The binder covers a surface of the target, a DUF3461 family protein from a Gammaproteobacteria bacterium, where strands meet parts of helices and nearby loops. The binder is a nanobody, numbered sequentially along its chain, whose three variable loops are CDR1, CDR2 and CDR3.

Target sequence: MKKYPRLDEMGVNNPQEIEKFLIYTTDNFDILRIIYERKKGSLLPVSKNYKFPRIKKSVMVDSGTRQTEVIFESAPAFREALSELEQLKAARDQGADLSELITEEVRLLEEDVALRIEYIKSLIKKVK

Starting nanobody: EVQLVESGGGLVQAGGSLRLSCVASGITIKSAGMAWYRQPPGNERDWVATIWGKSIDYADSVKGRFTVSRDNAKNTLYLQMNSLEPEDTATYYCWDMYEDIWGQGTLVTVSS

Folding the sequences together gives this model.
């Protein structure tokens, strides 16, 4: 059975190997970074970015002046992918005691800081 | 290597229709998230529509007038544009979301 149909459509064939995911949002895109469990002997985990276009909407914020405002919403495809990733995380949390969960969250936070710095550096290169 | 080639652009009168094609190579379009963007003269690229699996999303400005489809046998993404308006004048691009690649673009000009 395909327990994670959206992830499957994205080409994520091994959802059980996902260690964590990160989300970066701009006006035009939601960027989902999937980080896989580090293989024994590897210095860095394998990761892949997925860009999801956001839906641009004009909404009236003042009917008296007919002022409108542009807002951006996440695409259904992104919300479905995020929902499946949250299901995967929840299933794993059910199988672990609290001490193990806390220890793992500290480790993931340390990795998250490093990966966010790497991403920011990549954006800086694109400005040049 | 992944390549995307758009075609089908041209000059059309307001109220008319055009069908754009995006032929992909190096990927299987059925498995890809794909999008259409357009760049009006002198402006930034603007999102038009996205197809991902069975889901299709449209920008409000084109909803009801534009339709995205694909032909998996031809590995081709289509944009059917109806009830065209002068504001639809732009270079239209297809985009592969996962490989982050763009086609070369095809110009659509809508005259009043």
């Amino acid at each position: 059975m395909k327990k994670y149909p959206r992830l499957d459509e994205m080409g994520v064939n091994n959802p059980q190997e996902i260690e964590k995911f990160l989300i970066y949002t701009t006006d035009n895109f939601d960027i989902l970074r999937i980080i896989y469990e580090r293989k024994k002997g590897s210095l860095l985990p394998v990761s892949k970015n997925y860009k999801f276009p956001r839906i641009k909407k004009s909404v009236m914020v003042d009917s008296g002046t007919r002022q409108t405002e542009v807002i951006f919403e996440s695409a259904p495809a992104f919300r479905e992918a995020l929902s499946e990733l949250e299901q995967l995380k929840a299933a794993r949390d059910q199988g672990a005691d609290l001490s193990e969960l806390i220890t793992e969250e500290v480790r993931l936070l340390e990795e998250d800081v490093a990966l966010r710095i790497e991403y920011i550096k990549s954006l800086i290169k694109k400005v040049k | 290597e992944v390549q995307l080639v758009e075609s089908g652009g041209g000059l059309v009168q307001a109220g008319g229709s055009l069908r754009l094609s995006c032929v992909a190579s190096g990927i299987t379009i059925k498995s890809a998230g794909m999008a259409w963007y357009r760049q009006p003269p002198g402006n930034e690229r603007d999102w038009v529509a996205t197809i991902w699996g069975k889901s299709i999303d449209y920008a409000d400005s084109v909803k009801g007038r534009f339709t995205v489809s694909r032909d998996n046998a031809k590995n081709t993404l289509y944009l059917q544009m109806n009830s065209l308006e002068p504001e639809d004048t732009a270079t239209y691009y297809c985009w592969d979301m996962y490989e982050d690649i763009w086609g070369q673009g095809t110009l659509v000009t809508v005259s009043s």

All structures and outcomes here are computed predictions, with no affinity measurements behind them. Each variant is made from, and compared with, the parent sequence, meaning the best nanobody so far.

## Variant 1: S55Y

Problem: The starting nanobody has no reliable placement on the target, so the contacts of its CDR2 residue Ser55 are unknown. What does S55Y do?

Solution: The modelled interface deteriorates, and Ser55 stays. The variant cannot be placed reliably either, so no contact explains the result.

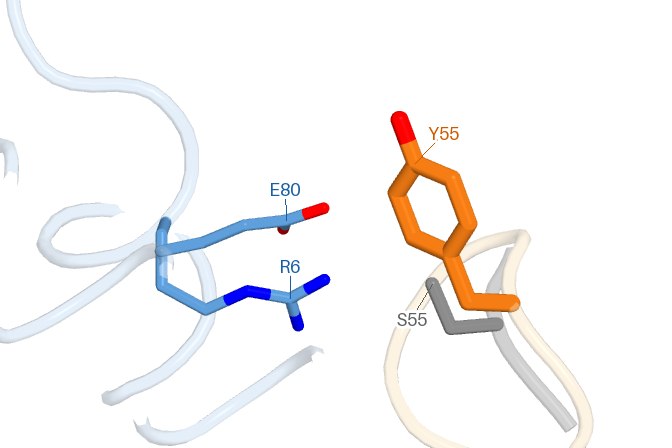
S55Y, with the old side chain in gray, the new one in orange, and target Arg6 and Glu80 in blue. Dashes in these pictures mark polar contacts in a single prediction; the text goes by what most predictions agree on, which may be fewer bonds.

## Variant 2: S55W

Problem: S55W puts a still larger aromatic ring in place of the same serine. How does it fare?

Solution: Again the modelled interface deteriorates, and the mutation is dropped. The binding geometry remains uncertain, as does the cause.

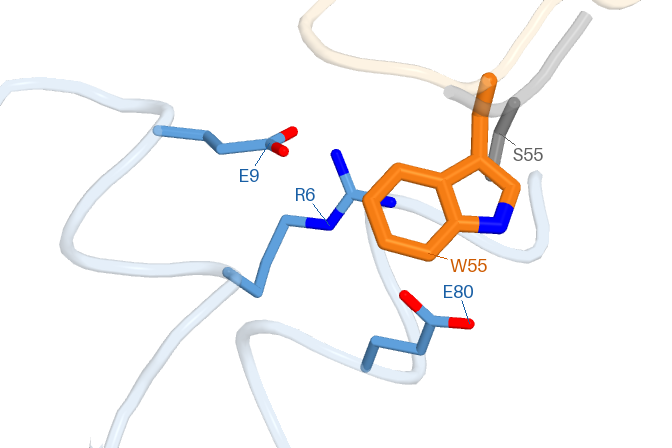
S55W with target Arg6, Glu9 and Glu80.

## Variant 3: W52I

Problem: W52I exchanges a bulky CDR2 tryptophan, whose partners are unknown, for a smaller, branched hydrocarbon. What follows?

Solution: The modelled interface improves, and W52I enters the parent sequence. The nanobody now has a defined placement, with Ile52 against target Phe52 and Ala77. This nonpolar spot probably accommodates a compact side chain more easily than an indole ring.

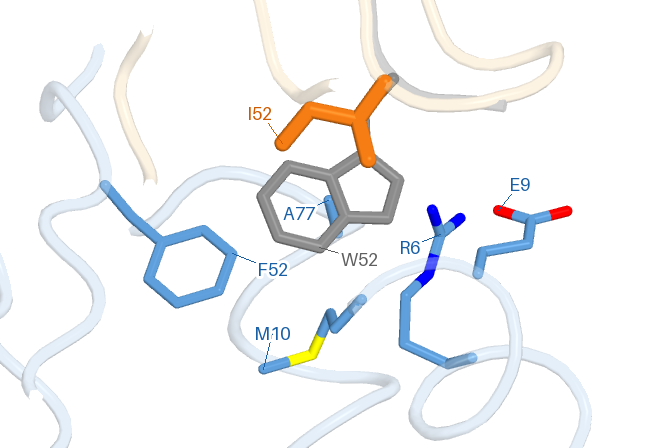
W52I with target Arg6, Glu9, Met10, Phe52 and Ala77.

## Variant 4: Y98H

Problem: In CDR3, Tyr98 rests against target Met10 and Tyr50. What happens with the smaller ring of Y98H?

Solution: The modelled interface is about the same, so Tyr98 stays. His98 lies against target Lys48 and Tyr50. Binder Thr50 gains contact with target Pro53, binder Met97 trades that proline for target Tyr50, and binder Glu99 loses its salt bridge to target Lys48. The gains and losses may cancel.

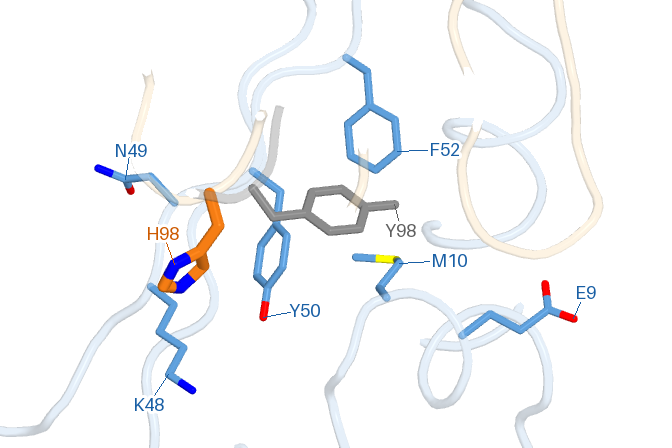
Y98H with target residues including Met10, Lys48 and Tyr50.

## Variant 5: G53R/M97L

Problem: Gly53 in CDR2 grazes target Arg6 and Glu9, while Met97 in CDR3 lies along target Lys51, Phe52 and Pro53. What is the effect of G53R/M97L?

Solution: The modelled interface deteriorates sharply, and neither mutation is kept. No dependable placement remains. Arginine may crowd a position suited to glycine, or branched leucine may fit the target strand less well than flexible methionine; the pair cannot distinguish these causes.

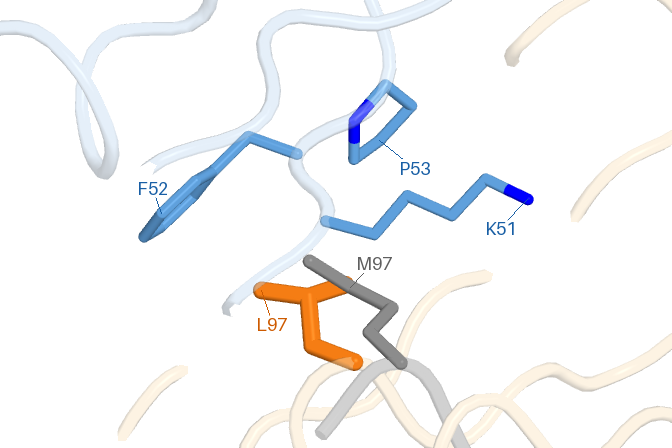
M97L with target Lys51, Phe52 and Pro53.

## Variant 6: I52P

Problem: Binder Ile52 sits against target Phe52 and Ala77. What does the rigid ring of I52P change?

Solution: Overall, the modelled interface holds steady, and Ile52 remains. Pro52 only brushes target Arg6, Glu9 and Ala77. Since lighter contact costs little, compactness may matter more here than extensive packing.

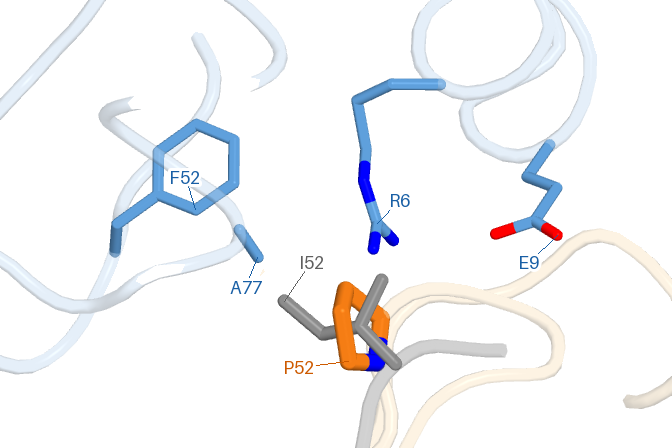
I52P with target Arg6, Glu9, Phe52 and Ala77.

## Variant 7: S31G/D57E

Problem: Ser31 in CDR1 skims target Glu9, and Asp57 in CDR2 contacts target Ile55 and Pro76. S31G/D57E removes one side chain and lengthens the other. What results?

Solution: The modelled interface is essentially unchanged, and the parent sequence stands. Gly31 makes only faint contact with target Glu9 and Met10, while Glu57 keeps the aspartate's partners and charge. Neither seems to add a substantial interaction.

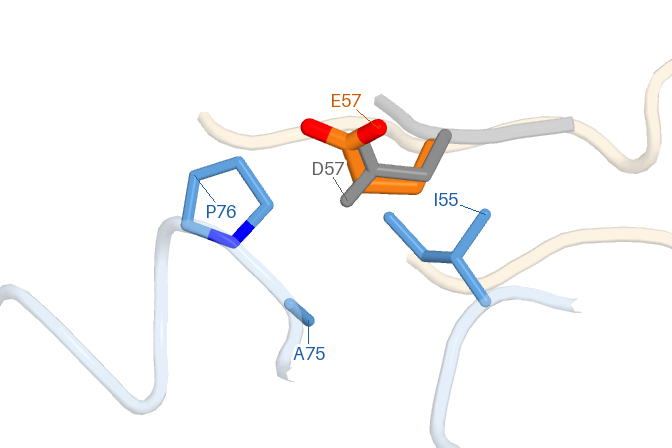
D57E with target Ile55, Ala75 and Pro76.

## Variant 8: G53K

Problem: Binder Gly53 makes only glancing contact with target Arg6 and Glu9. How does G53K, which adds a long positive side chain, compare?

Solution: The modelled interface deteriorates, so Gly53 stays. As with the variant carrying arginine here, the placement becomes uncertain. The loop may need glycine's small size or backbone freedom, or may tolerate positive charge poorly near target Arg6.

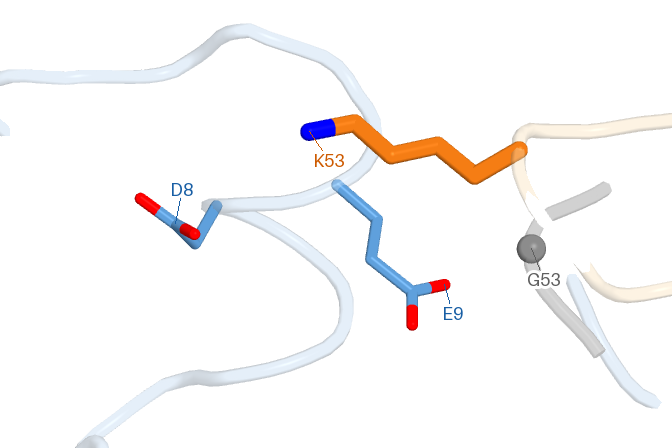
G53K with target Asp8 and Glu9.

## Variant 9: S31K/D57E

Problem: Binder Ser31 just reaches target Glu9, and binder Asp57 rests on target Ile55 and Pro76. What does S31K/D57E do?

Solution: The modelled interface improves, and both mutations are carried forward. Lys31 forms a salt bridge with target Asp8, while Glu57 retains the same neighbours. This variant differs from S31G/D57E only at position 31, which points to the lysine and its charge pairing. Whether D57E contributes is unresolved.

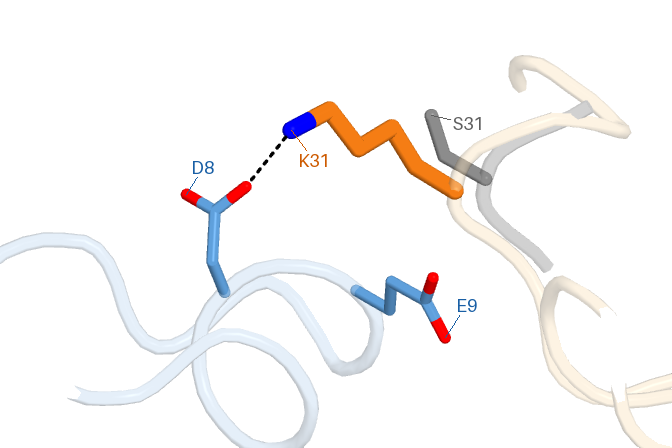
S31K with target Asp8 and Glu9.

## Variant 10: I52R/S55Y

Problem: Binder Ile52 contacts target Phe52 and Ala77 and now makes a backbone hydrogen bond with target Arg6. Binder Ser55 grazes target Arg6 and Ala77. What comes of I52R/S55Y?

Solution: The modelled interface deteriorates greatly, and the pair is discarded. The nanobody can no longer be positioned with confidence. A long, charged arginine plausibly suits the nonpolar spot poorly, but S55Y is unfavorable in the starting sequence and may share the blame.

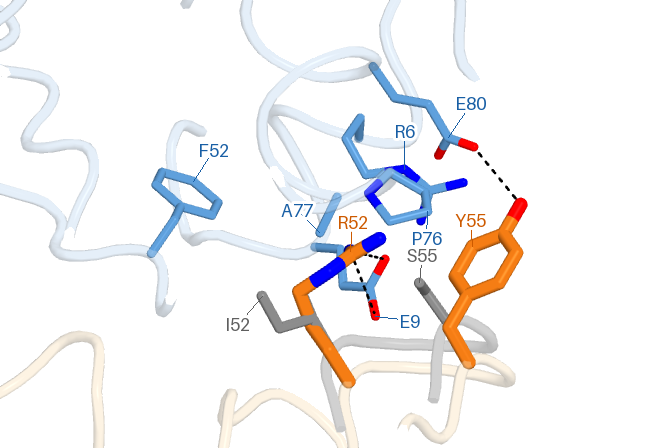
I52R/S55Y with target residues including Arg6, Phe52, Ala77 and Glu80.

## Variant 11: S55F

Problem: Binder Ser55 has only marginal contact with target Arg6 and Ala77. What does the phenyl ring of S55F bring?

Solution: The modelled interface stays about level, and serine is retained. Phe55 lies against target Pro76, Ala77 and Glu80, and binder Tyr98 gains target Phe52. However, binder Trp47 loses contact with target Pro53, and binder Ile52 loses its hydrogen bond with target Arg6. The added packing appears to be offset elsewhere.

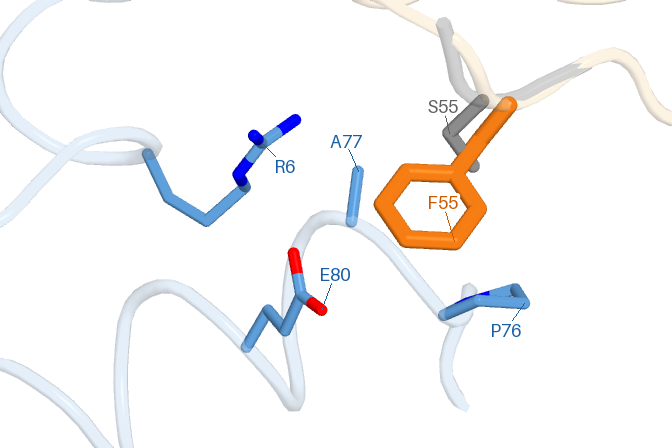
S55F with target Arg6, Pro76, Ala77 and Glu80.

## Variant 12: Y98Q

Problem: Y98Q replaces the binder's aromatic contact with target Met10 and Tyr50 by a flexible amide. How does the interface respond?

Solution: The modelled interface improves, and Y98Q joins the parent sequence. Gln98 both touches and hydrogen-bonds to target Tyr50. Binder Lys31 gains a backbone-to-backbone hydrogen bond with target Gly11, although it also nears the like-charged target Lys2. Binder Thr50 takes over from binder Met97 against target Pro53, and the binder's Ile52 and Glu99 lose their bonds to target Arg6 and Lys48, respectively. The new hydrogen bonds, not seen with histidine, may tip the balance.

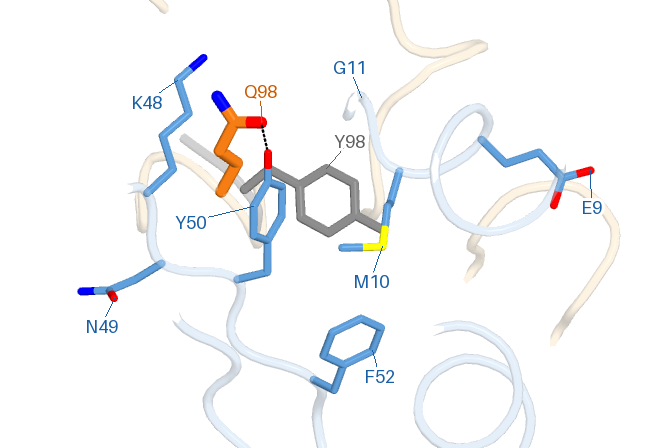
Y98Q with target residues including Met10, Gly11, Lys48 and Tyr50.

## Variant 13: S55G/E57K

Problem: Binder Ser55 brushes target Pro76 and Ala77, and binder Glu57 lies against target Ile55 and Pro76. S55G/E57K trims the first and reverses the charge of the second. What happens?

Solution: The modelled interface deteriorates severely, and neither mutation is kept. The placement is no longer trustworthy. Charge reversal near a lysine-rich target strand is one possible cause, and a loop loosened by glycine is another.

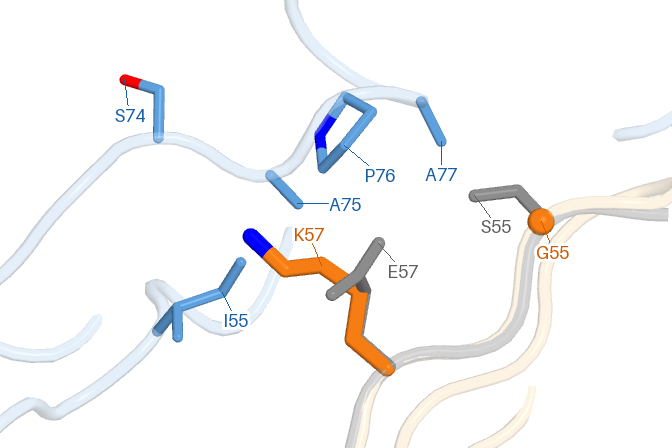
S55G/E57K laid onto the parent's pose, with target Ile55, Ser74, Ala75, Pro76 and Ala77.

## Variant 14: I52V

Problem: I52V removes one carbon from the binder side chain that meets target Phe52 and Ala77. Does it matter?

Solution: The modelled interface improves, and Val52 is carried forward. It nestles against target Met10 and Ala77, while binder Thr50 loses contact with target Pro53. Valine may offer a useful balance, being less bulky than isoleucine or tryptophan yet packing more fully than proline.

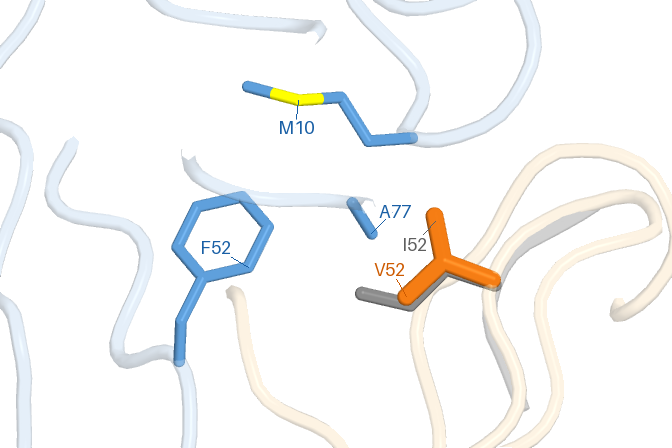
I52V with target Met10, Phe52 and Ala77.

## Variant 15: K54S

Problem: Lys54 in CDR2 scarcely reaches target Glu9. What follows when K54S shortens it and removes its charge?

Solution: There is little change in the modelled interface, and Lys54 stays. Ser54 lightly touches target Arg6 and Glu9, and binder Val52 gains a backbone hydrogen bond with that arginine. The lysine's charge appears to contribute little.

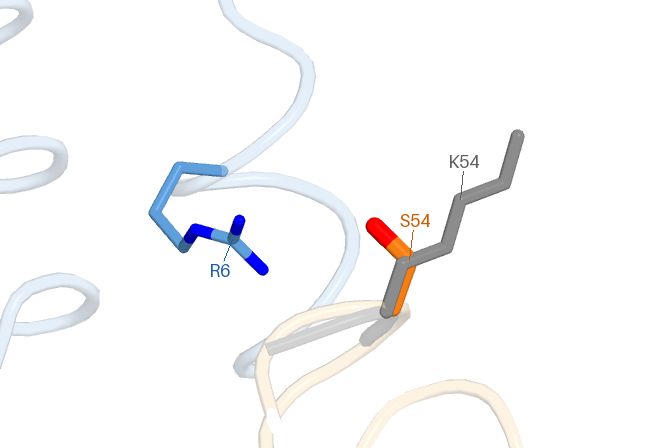
K54S with target Arg6.

## Variant 16: I29V

Problem: Ile29 in CDR1 has no persistent contact with the target. What is the effect of shortening it with I29V?

Solution: The modelled interface deteriorates, so Ile29 is retained. Val29 also lacks a steady partner, and binder Val52 gains a backbone hydrogen bond with target Arg6, so the contacts do not explain the loss. Isoleucine may support the shape of CDR1 from within.

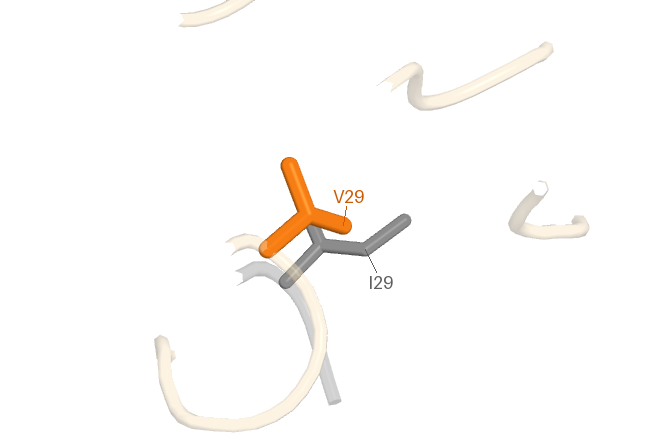
I29V, with no target residue close enough to be drawn.

## Variant 17: K31T

Problem: Binder Lys31 makes a salt bridge with target Asp8, a hydrogen bond with target Asn13 and a backbone hydrogen bond with target Gly11, but lies near the positive target Lys2. How does K31T fare?

Solution: The modelled interface deteriorates, and lysine stays. Thr31 merely rests against target Gly11, and binder Ala32 loses its backbone bond with target Glu9. Binder Thr50 regains target Pro53, and binder Val52 bonds with target Arg6. The lost polar contacts probably outweigh these gains and any relief from repulsion.

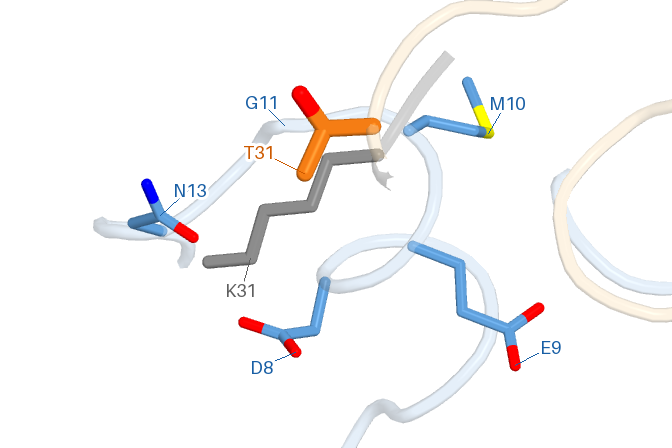
K31T with target Asp8, Glu9, Met10, Gly11 and Asn13.

## Variant 18: E57F

Problem: Binder Glu57 lies against two nonpolar target residues, Ile55 and Pro76. What does E57F do by placing an aromatic ring there?

Solution: The modelled interface deteriorates steeply, and Glu57 remains. No reliable placement survives, so the reason is tentative: the ring may be too bulky, or the negative charge may matter even without a salt bridge. The latter would also fit the result of S55G/E57K.

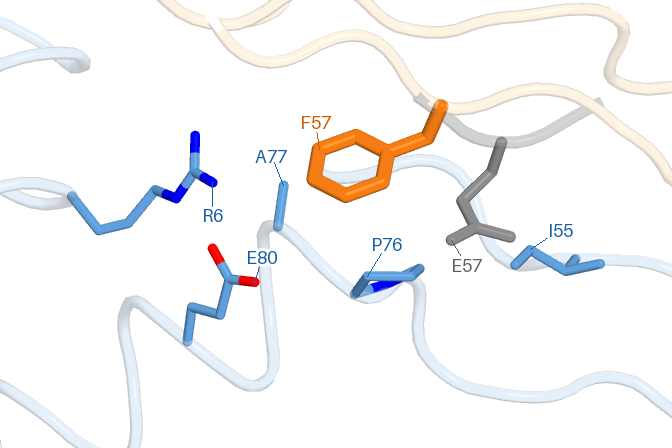
E57F with target Arg6, Ile55, Pro76, Ala77 and Glu80.

## Variant 19: K31N

Problem: Binder Lys31 bonds with target Asp8, Gly11 and Asn13, close to target Lys2. What happens when K31N substitutes a shorter, neutral amide?

Solution: The modelled interface deteriorates, and the mutation is dropped. Asn31 keeps the backbone bond with target Gly11 but loses the links to Asp8 and Asn13, while binder Thr50 regains target Pro53. Together with the serine, glycine and threonine results, this suggests that lysine's reach and charge are what count.

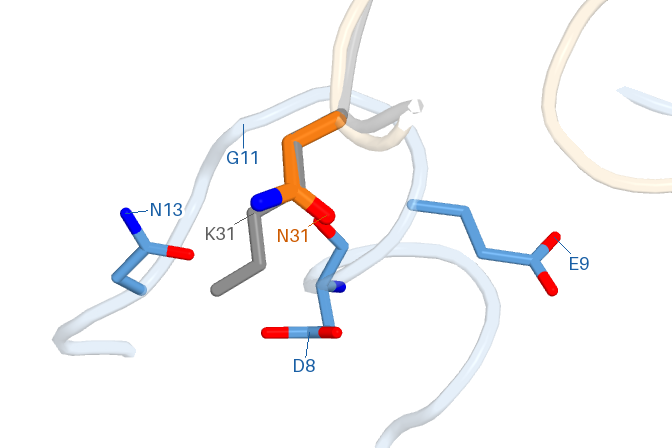
K31N with target Asp8, Glu9, Gly11 and Asn13.

## What the predictions favor

The best design carries S31K/W52V/D57E/Y98Q. Its modelled interface improves greatly on that of the starting nanobody, although it is predicted with only moderate confidence.

Final nanobody: EVQLVESGGGLVQAGGSLRLSCVASGITIKKAGMAWYRQPPGNERDWVATIVGKSIEYADSVKGRFTVSRDNAKNTLYLQMNSLEPEDTATYYCWDMQEDIWGQGTLVTVSS

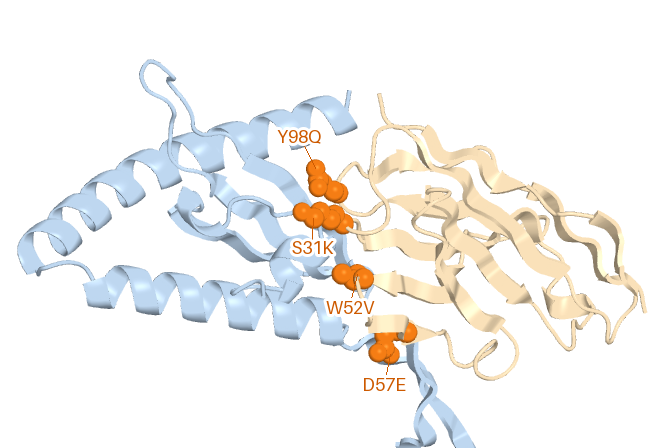
The whole final complex, with the target in pale blue, the binder in pale orange and the side chains that differ from the start as orange spheres.

Near the target's N-terminus, the predictions favor a long, positive side chain at binder position 31, where lysine reaches target Asp8 and Asn13. The backbones of binder Lys31 and Ala32 bond with target Gly11 and Glu9. In CDR2, they favor a compact nonpolar residue at 52, with valine against target Met10 and Ala77, and an acidic residue at 57, beside target Ile55 and Pro76.

Along the target's strands, glutamine is the preferred residue of those tried at binder position 98, against target Tyr50. Binder Met97 pairs its backbone with target Lys51 and contacts target Phe52. Other modelled contacts are untested by mutation: binder Trp47 covers target Pro53 and Ile55, binder Trp95 meets target Phe29, Lys51 and Pro53, and binder Asp46 and Asp100 form salt bridges with target Lys56 and Lys51, respectively.

Within the binder, the predictions argue against tryptophan at 52, long positive side chains in place of Gly53, phenylalanine at 57, and shortening Ile29 or Lys31. Arginine at 52, lysine at 57 and leucine at 97 are suspect, though each is seen only alongside another mutation. Aromatic rings at 55 are neutral at best, so the predictions favor keeping CDR2 compact over enlarging it to cover more of the target.